A tryptophan on a helix of the target, a DUF3795 domain-containing protein, marks a site that mixes hydrophobic side chains with glutamates and lysines. The binder is a 122-residue nanobody. All structures and binding outcomes here are computed, so experiments might tell a different story.

Target sequence: MSEKISFCGLICSECPAFIAKRTNNDEFRKKAVKEWSSEEFPLKIEDINCDGCIDGEELFKGCMMCEVRKCGLEKEVINCAYCGEYPCDTLENVWNMLGIAEARKVLDNIRKAQH

Starting nanobody: QVQLVESGGALVQPGGSLRLSCAASGFDPIFDVLRWYRQAPGKEREWVATILAISGRTAYEDSVKGRFTISRDDARNTVYLQMNSLKPEDTAVYYCAKSTIKYFGRKPELSWGQGTQVTVSS

In silico complex, binder last:
């Protein structure tokens, strides 16, 4: 099965912004605004869209400043599991900041399947 | 608001089994991710297992994979951790946790239950 996986190991089909765009689901968009919006980062319903961080045409605003994405695009890797420096400090910082231990497991499994 | 109540912890023999329960109310299955963590004496709290309600996908820490199973009963708003082939190393307080990921440099806010003690010893 082909799943769209971000640079850091998040699976796009489980992300509300990706799902909202794919299904054009305003209920997901409303919920994302309620859960993610803050005074420092206000969101509108029209901001809740994403095609994926690697090759998508539209990117969710919160992913535009991601240092892992910037590095992955520069190195032209499929995702961080294909990087010779995996796992690096930049990637570990993002995993820790977002509290997404399961994303590490996604990339670990991909890397194991290669060697 | 989310309330998390763990239960099912006990003293068991090595090789035994336990099923932990986490009664969860007020969570959002689309945005909230339910997880089990554990904390052994003198150690940091560590991730054990995750279930994503939106997809049903599960993920496990390597030392428990194949022995532990996380599951969810939507009708009862309960998350379970079935623990088989228990070892003394599994001795810990087990916590059910809810997280909602926030982008933009903010750690997710973790909601925790009170914990339930699992002791694996002869």
């Amino acid at each position: 099965m082909s799943e769209k996986i971000s640079f850091c190991g998040l699976i796009c089909s489980e992300c509300p912004a990706f799902i909202a765009k794919r299904t054009n689901n305003d209920e997901f968009r409303k919920k994302a605004v309620k859960e993610w919006s803050s005074e420092e980062f206000p969101l509108k319903i029209e901001d809740i869209n994403c095609d994926g961080c690697i090759d998508g045409e539209e990117l969710f605003k919160g992913c535009m400043m991601c240092e892992v994405r910037k590095c992955g695009l520069e190195k032209e890797v499929i995702n961080c599991a294909y990087c010779g420096e995996y796992p690096c400090d930049t990637l570990e910082n993002v995993w820790n900041m977002l509290g997404i231990a399961e994303a590490r497991k996604v990339l670990d499994n991909i890397r194991k399947a290669q060697h | 608001q989310v309330q998390l109540v763990e239960s099912g912890g006990a003293l068991v023999q090595p090789g035994g089994s336990l099923r932990l329960s986490c009664a969860a109310s007020g969570f959002d299955p689309i945005f909230d991710v339910l997880r089990w963590y554990r904390q052994a004496p003198g150690k940091e709290r560590e991730w054990v297992a995750t279930i994503l309600a939106i997809s049903g996908r599960t993920a496990y820490e390597d030392s428990v994979k194949g022995r532990f199973t996380i599951s969810r009963d939507d009708a009862r708003n309960t998350v379970y951790l079935q623990m088989n082939s228990l070892k003394p190393e599994d001795t810990a307080v087990y916590y059910c946790a809810k997280s909602t990921i926030k982008y933009f440099g903010r750690k997710p806010e973790l909601s925790w239950g009170q914990g339930t003690q699992v002791t694996v010893s002869s």

Numbering runs sequentially along each chain. Substitutions are always in the binder, and each variant is built on and compared with the template, the best design so far.

Problem: Ile30 in CDR1 touches target Phe28, Leu52 in CDR2 touches target Glu14, Ala53 has no steady partner, and Thr100 in CDR3 grazes target Glu35. Does Ile30→Leu/Leu52→Ile/Ala53→Gly/Thr100→Tyr favour or disfavour binding?

Solution: It favours predicted binding and becomes the template. Leu30 and Ile52 keep the same partners, while Tyr100 packs against target Trp36. This aromatic pairing may explain the gain, though no substitution is tested alone.

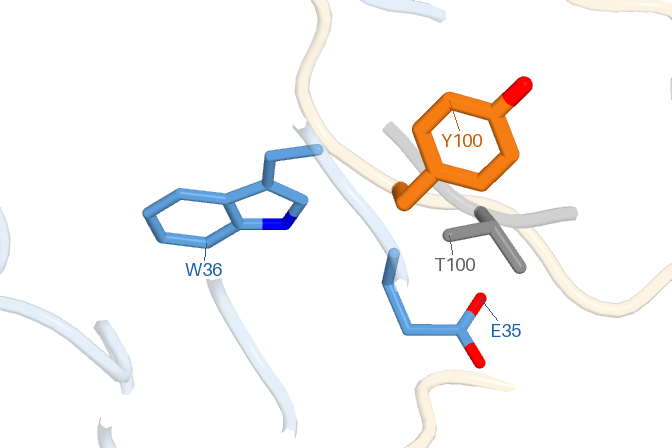
Thr100→Tyr near target Glu35 and Trp36, with the old side chain gray, the new one orange and target residues blue. These views use one predicted model apiece and draw its polar contacts as dashes; the description keeps to bonds found in a majority of the models.

Problem: Ser55 in CDR2 hydrogen-bonds to target Glu14. In CDR3, Lys98 forms a salt bridge with target Glu35, and Lys107 brushes target Asn96 and Met97. What is the expected outcome of Ser55→Asp/Lys98→Tyr/Lys107→Thr?

Solution: Probably much diminished binding, with no reliable pose. Placing an acid beside one glutamate and removing another's lysine partner plausibly spoils the charge match.

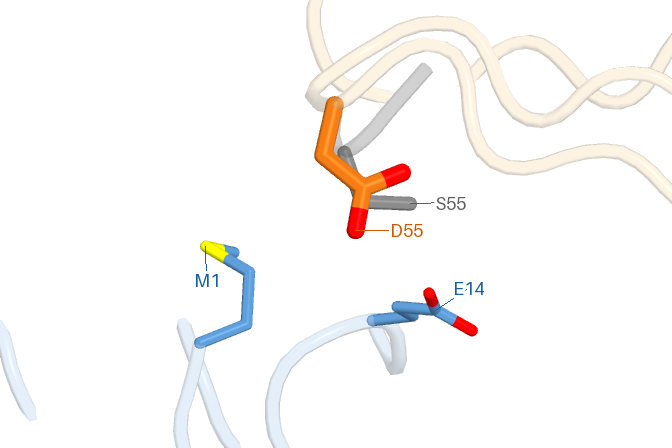
Ser55→Asp, laid onto the template's pose, with target Met1 and Glu14.

Problem: Asp28 in CDR1 pairs with target Lys31, while Ile52 and Ala59 in CDR2 rest on target Glu14 and Glu102, respectively. Does Asp28→Tyr/Ile52→Ser/Ala59→Lys help or harm?

Solution: It greatly harms predicted binding, leaving the binder's placement uncertain. A lost salt bridge, thinner packing or crowding by lysine could each contribute.

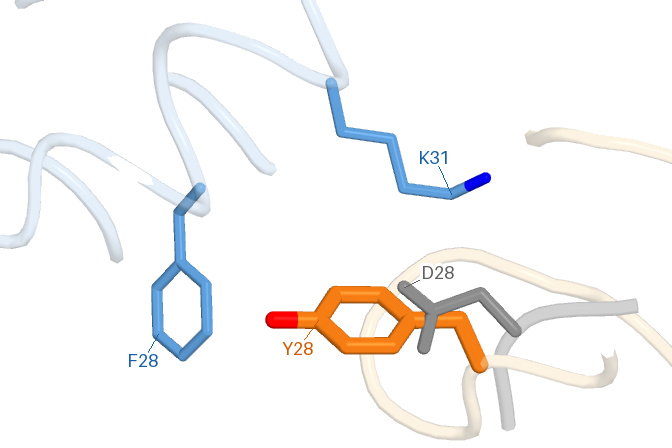
Asp28→Tyr with target Phe28 and Lys31.

Problem: In CDR3, Ser99 has no steady contact, and Ile101 only skims target Leu10 and Trp36. Can you tell whether Ser99→Gly/Ile101→Gly improves or worsens binding?

Solution: It improves modelled binding, and both glycines join the template. Gly101 makes a backbone hydrogen bond with target Leu98, Lys102 bonds to the backbone of target Ser37, and Tyr100 and Tyr103 gain packing. Glycine's flexibility may let the loop settle closer.

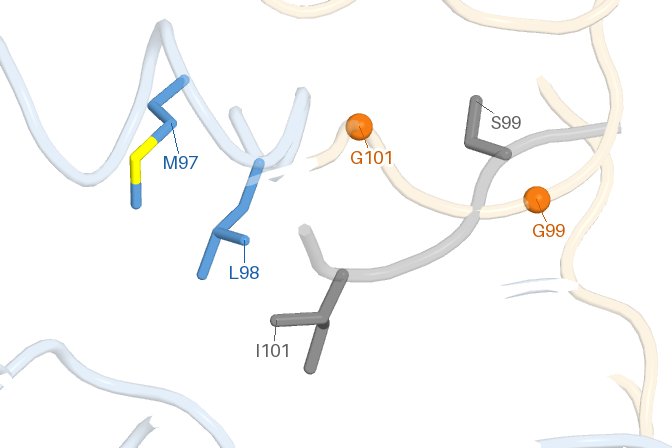
Ser99→Gly/Ile101→Gly with target Met97 and Leu98, the old binder laid onto the new pose.

Problem: Leu30 touches target Phe28, and Phe31 spans target Pro16, Phe28, Lys31, Ala32, Glu35 and Trp36. Gly101 bonds to target Leu98, and Phe104 meets target Phe41 and Met65. Does Leu30→Asp/Phe31→Met/Gly101→Asp/Phe104→Tyr favour or disfavour binding?

Solution: It disfavours predicted binding. Asp30 pairs with target Lys31 and Tyr104 packs broadly around target Met65, but Met31 misses target Glu35 and Trp36, and Asp101 loses the backbone bond. The losses apparently outweigh the gains.

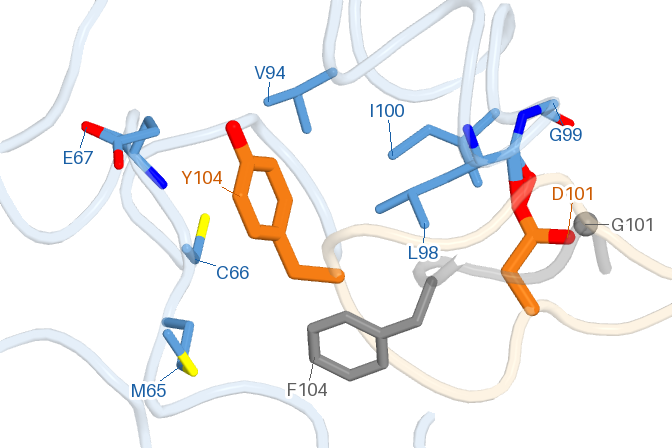
Gly101→Asp/Phe104→Tyr with target Met65, Cys66, Glu67, Val94 and Leu98, the old binder laid onto the new pose.

Problem: Leu30 and Ile52 touch target Phe28 and Glu14, respectively. Tyr100 lies against target Trp36 and Ile100, and Pro108 against target Asn96 and Met97. What should we expect from Leu30→Ile/Ile52→Phe/Tyr100→Val/Pro108→Asn?

Solution: Probably diminished binding. Phe52 adds target Glu102, but Val100 keeps only target Trp36 and Asn108 has no steady partner. Reduced CDR3 packing is a likely cause.

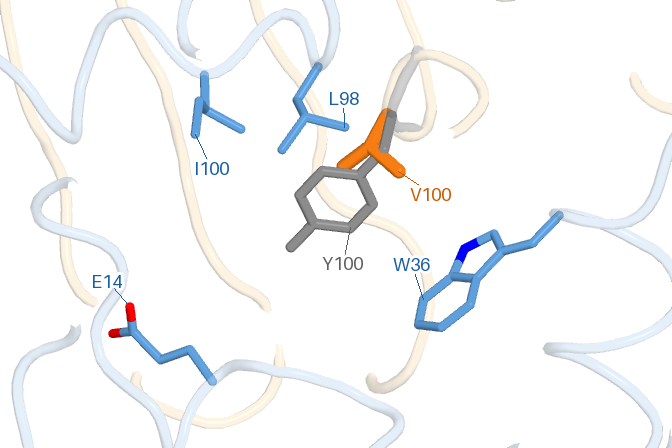
Tyr100→Val with target Glu14, Trp36, Leu98 and Ile100.

Problem: Arg35 in CDR1 pairs with target Glu102 and bonds to the backbone of target Gly99, while Ser55 bonds to target Glu14. Does Arg35→His/Ser55→Arg help or harm?

Solution: It severely harms computed binding, and no dependable pose emerges. Histidine, shorter and mostly neutral, probably cannot keep the salt bridge, and arginine may be too bulky for serine's place despite its suitable charge.

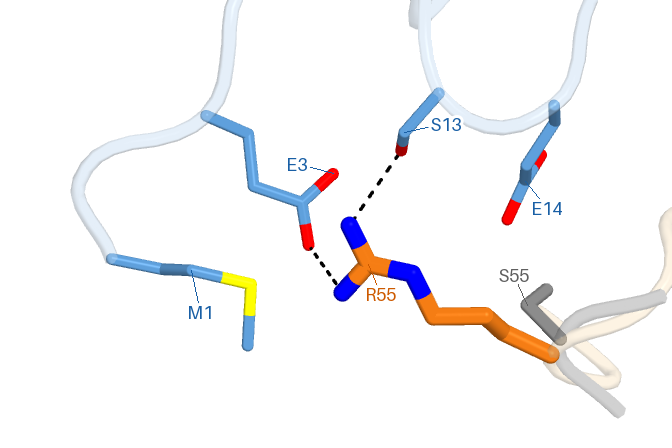
Ser55→Arg with target Met1, Glu3, Ser13 and Glu14.

Problem: Phe31 covers the target patch between Pro16 and Trp36, Arg35 holds target Glu102, Lys102 bonds to target Ser37, and Gly105 grazes target Glu40. Does Phe31→His/Arg35→Leu/Lys102→Phe/Gly105→Lys improve or worsen binding?

Solution: It sharply worsens predicted binding. The pose shifts and Phe102 finds target Leu10 and Cys15, but His31 retains only target Phe28 and Leu35 disengages. The new packing seemingly cannot repay the CDR1 losses.

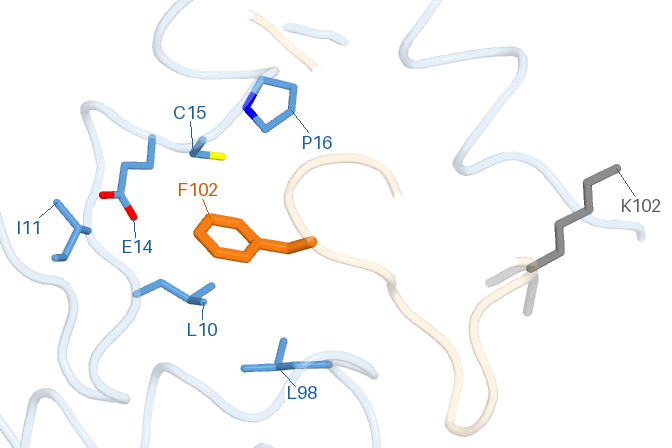
Lys102→Phe with target Leu10, Ile11, Glu14 and Cys15, the old binder laid onto the new pose.

Problem: Asp32 in CDR1 sits near the like charge of target Glu35, which pairs with binder Lys98. Does Asp32→Tyr/Lys98→Asn favour or disfavour binding?

Solution: It disfavours modelled binding. Tyr32 leans on target Glu35, but the salt bridge disappears, and a shifted pose takes Leu30 off target Phe28. Relieving the repulsion appears insufficient compensation.

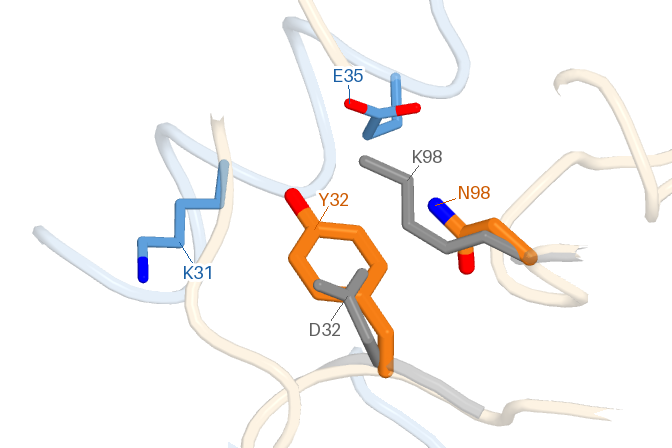
Asp32→Tyr/Lys98→Asn with target Lys31 and Glu35.

Problem: Leu30 touches target Phe28, Thr50 in CDR2 hydrogen-bonds to target Glu102, and Gly101 bonds to target Leu98. What is the expected outcome of Leu30→Phe/Thr50→Arg/Gly101→Leu?

Solution: Probably far weaker binding, without a trustworthy pose. All three residues grow, so crowding is a reasonable guess.

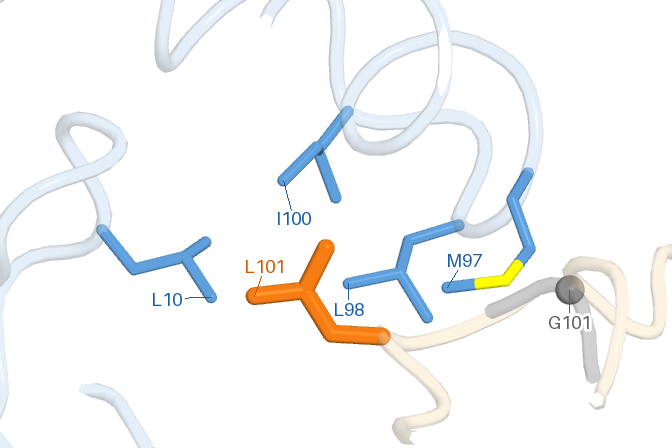
Gly101→Leu, laid onto the template's pose, with target Leu10, Met97, Leu98 and Ile100.

Problem: Pro29 in CDR1 and Lys107 in CDR3 lack steady contacts, while Lys102 bonds to the backbone of target Ser37. Does Pro29→Asp/Lys102→Val/Lys107→Pro help or harm?

Solution: It helps predicted binding and becomes the template. Asp29 forms a salt bridge with target Lys31, Val102 packs against target Leu10, and Pro107 has no steady partner. The pose shifts, moving Phe31 toward target Glu14, Cys15 and Ile19, while Tyr100 takes over target Lys31 and Ala32. The added charge pair and hydrophobic contact may together favour this arrangement.

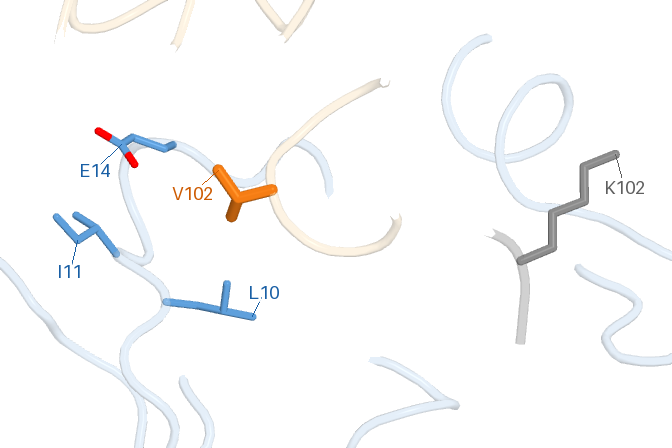
Lys102→Val with target Leu10, Ile11 and Glu14, the old binder laid onto the new pose.

Problem: Leu30 and Ile52 still touch target Phe28 and Glu14. Tyr100 now spans target Pro16, Lys31, Ala32, Glu35 and Trp36, and Val102 meets target Leu10. Does Leu30→Ile/Ile52→Tyr/Tyr100→Val/Val102→Lys improve or worsen binding?

Solution: It greatly worsens computed binding. In a shifted pose, Tyr52 bonds to target Glu102, but Val100 holds only target Trp36, which Lys102 merely brushes. Again, lost CDR3 packing looks costly.

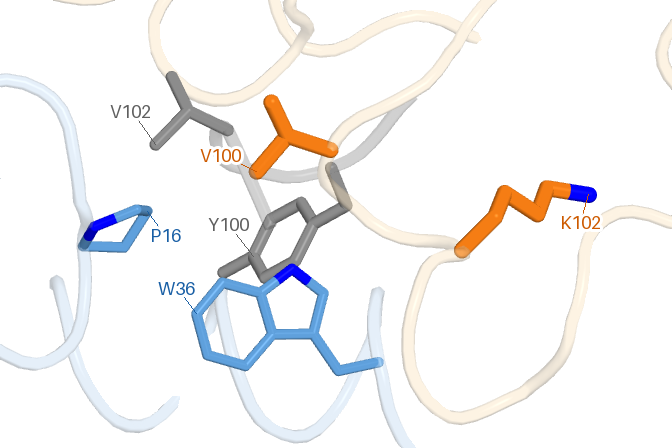
Tyr100→Val/Val102→Lys with target Pro16 and Trp36, the old binder laid onto the new pose.

Problem: Asp29 pairs with target Lys31, Phe31 sits among target Glu14, Cys15, Pro16, Ile19 and Phe28, and Ser55 bonds to target Glu14. Does Asp29→Leu/Phe31→Tyr/Ser55→Ile favour or disfavour binding?

Solution: It strongly disfavours predicted binding, and the pose is unresolved. Two polar partners become hydrophobic, and the added hydroxyl may fit poorly in a largely nonpolar patch.

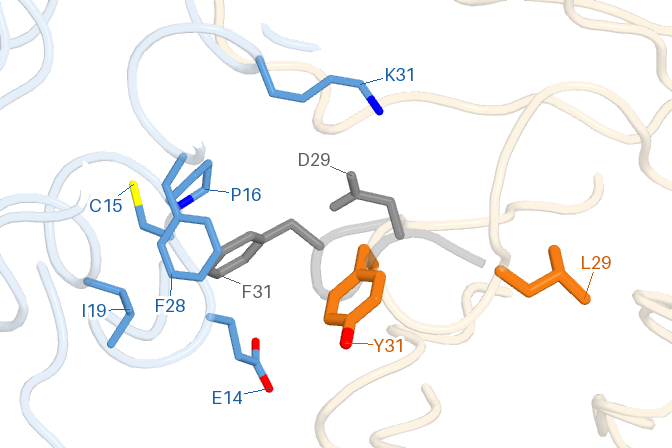
Asp29→Leu/Phe31→Tyr, laid onto the template's pose, with target Glu14, Cys15, Pro16, Ile19, Phe28 and Lys31.

Problem: Ile54 and Ser55 in CDR2 both lie against target Glu14, the serine adding a hydrogen bond. What should we expect from Ile54→Trp/Ser55→Met?

Solution: Probably diminished binding. Trp54 finds no steady partner, and Met55 touches the glutamate without bonding to it. Extra bulk seems a poor replacement for a well-placed hydroxyl.

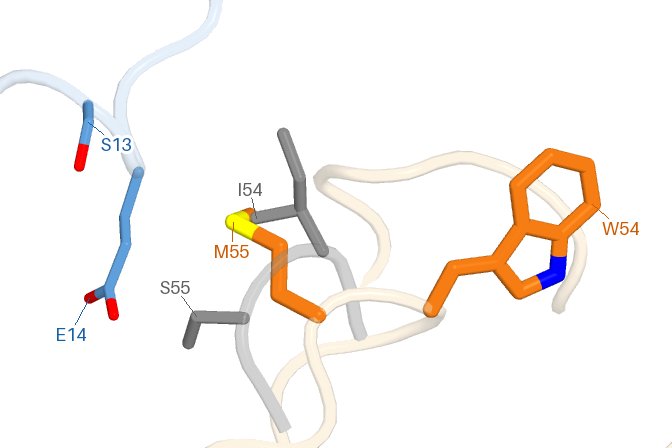
Ile54→Trp/Ser55→Met with target Ser13 and Glu14.

Problem: Ile52 touches target Glu14, Tyr100 fills the patch beside target Trp36, and Gly101 now only skims target Glu14 and Pro16. Does Ile52→Glu/Tyr100→Leu/Gly101→Met help or harm?

Solution: It badly harms modelled binding. Glu52 faces the like charge of target Glu14, Leu100 loses the backbone bond to target Trp36, and Met101 meets target Glu14 and Glu102 in a shifted pose. Repulsion and altered loop packing probably both matter.

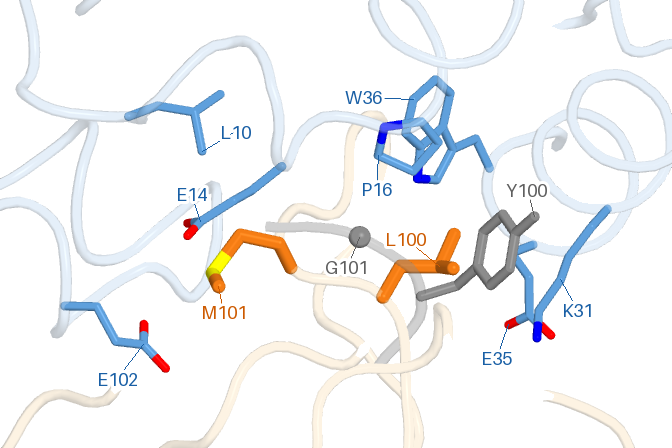
Tyr100→Leu/Gly101→Met with target Glu14, Pro16, Lys31, Glu35, Trp36 and Glu102.

Problem: Thr50 bonds to target Glu102, and Arg57 in CDR2 pairs with target Glu14 while touching target Ile11. Gly101 makes only glancing contact, and Phe104 meets target Trp36 and Phe41. Does Thr50→Ser/Arg57→Glu/Gly101→Lys/Phe104→Met improve or worsen binding?

Solution: It makes predicted binding far worse, with no convincing pose. Charge reversal beside target Glu14 is a natural suspect, though no contacts are available to confirm it.

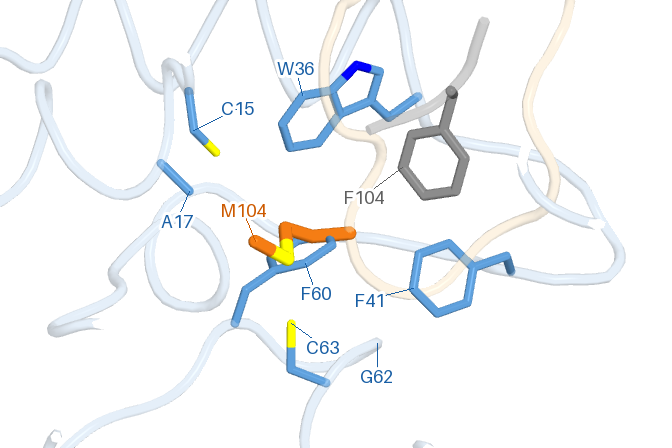
Phe104→Met, laid onto the template's pose, with target Trp36, Phe41, Phe60 and Cys63.

Problem: Phe31 nestles among target Glu14, Cys15, Pro16, Ile19 and Phe28, and Arg57 engages target Ile11 and Glu14. Does Phe31→Leu/Arg57→Lys favour or disfavour binding?

Solution: It strongly disfavours computed binding. Leu31 loses target Glu14 and Cys15, while Lys57 pairs with target Glu3 and Glu14 but leaves target Ile11. Shape may matter beyond charge and hydrophobicity, although these modest changes do not fully explain so large a drop.

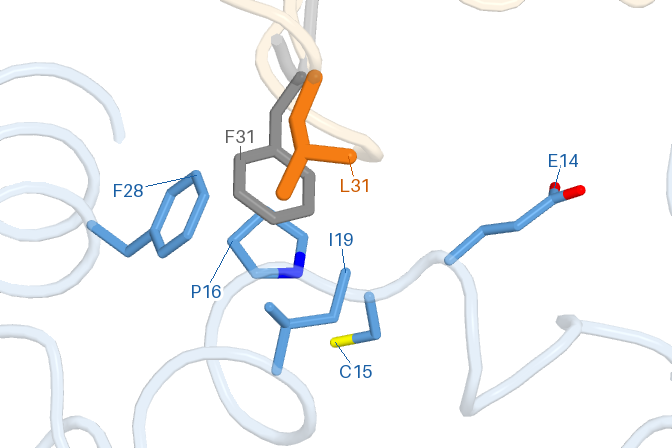
Phe31→Leu with target Glu14, Cys15, Pro16, Ile19 and Phe28.

The best design overall carries Pro29→Asp/Ile30→Leu/Leu52→Ile/Ala53→Gly/Ser99→Gly/Thr100→Tyr/Ile101→Gly/Lys102→Val/Lys107→Pro. It is predicted to be far better than the start, with a confidently modelled interface.

Final nanobody: QVQLVESGGALVQPGGSLRLSCAASGFDDLFDVLRWYRQAPGKEREWVATIIGISGRTAYEDSVKGRFTISRDDARNTVYLQMNSLKPEDTAVYYCAKGYGVYFGRPPELSWGQGTQVTVSS

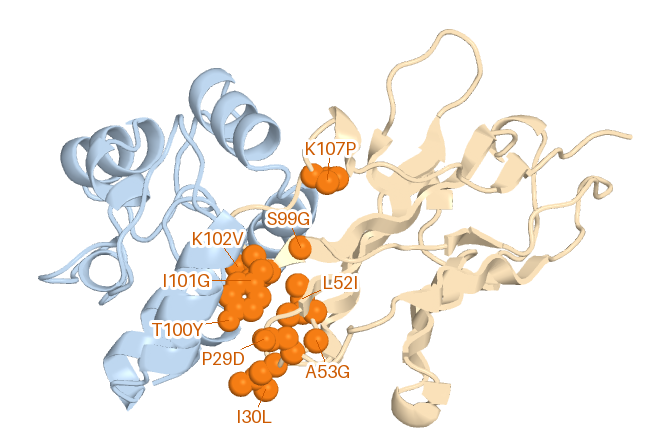
The final complex, with the target pale blue, the binder pale orange and side chains that differ from the start as orange spheres.

Because substitutions always come in groups, lessons about single positions remain inferences. On the hydrophobic patches, the predictions favour aromatic binder residues: Phe31 by target Pro16 and Ile19, and Tyr100, Tyr103 and Phe104 around target Trp36. Aliphatic Leu30 and Val102 cover target Phe28 and Leu10, and glycines at binder positions 99 and 101 seem to let CDR3 fit.

They also favour giving target Glu14 and Glu102 each an arginine and a small hydroxyl side chain: binder Arg57 and Ser55 for the first, Arg35 and Thr50 for the second. Binder Asp29 and framework Asp62 complement target Lys31 and Lys105. The predictions disfavour acids near target Glu14, larger residues at binder positions 55 and 101, smaller ones at 31 and 100, and trading established salt bridges for extra packing.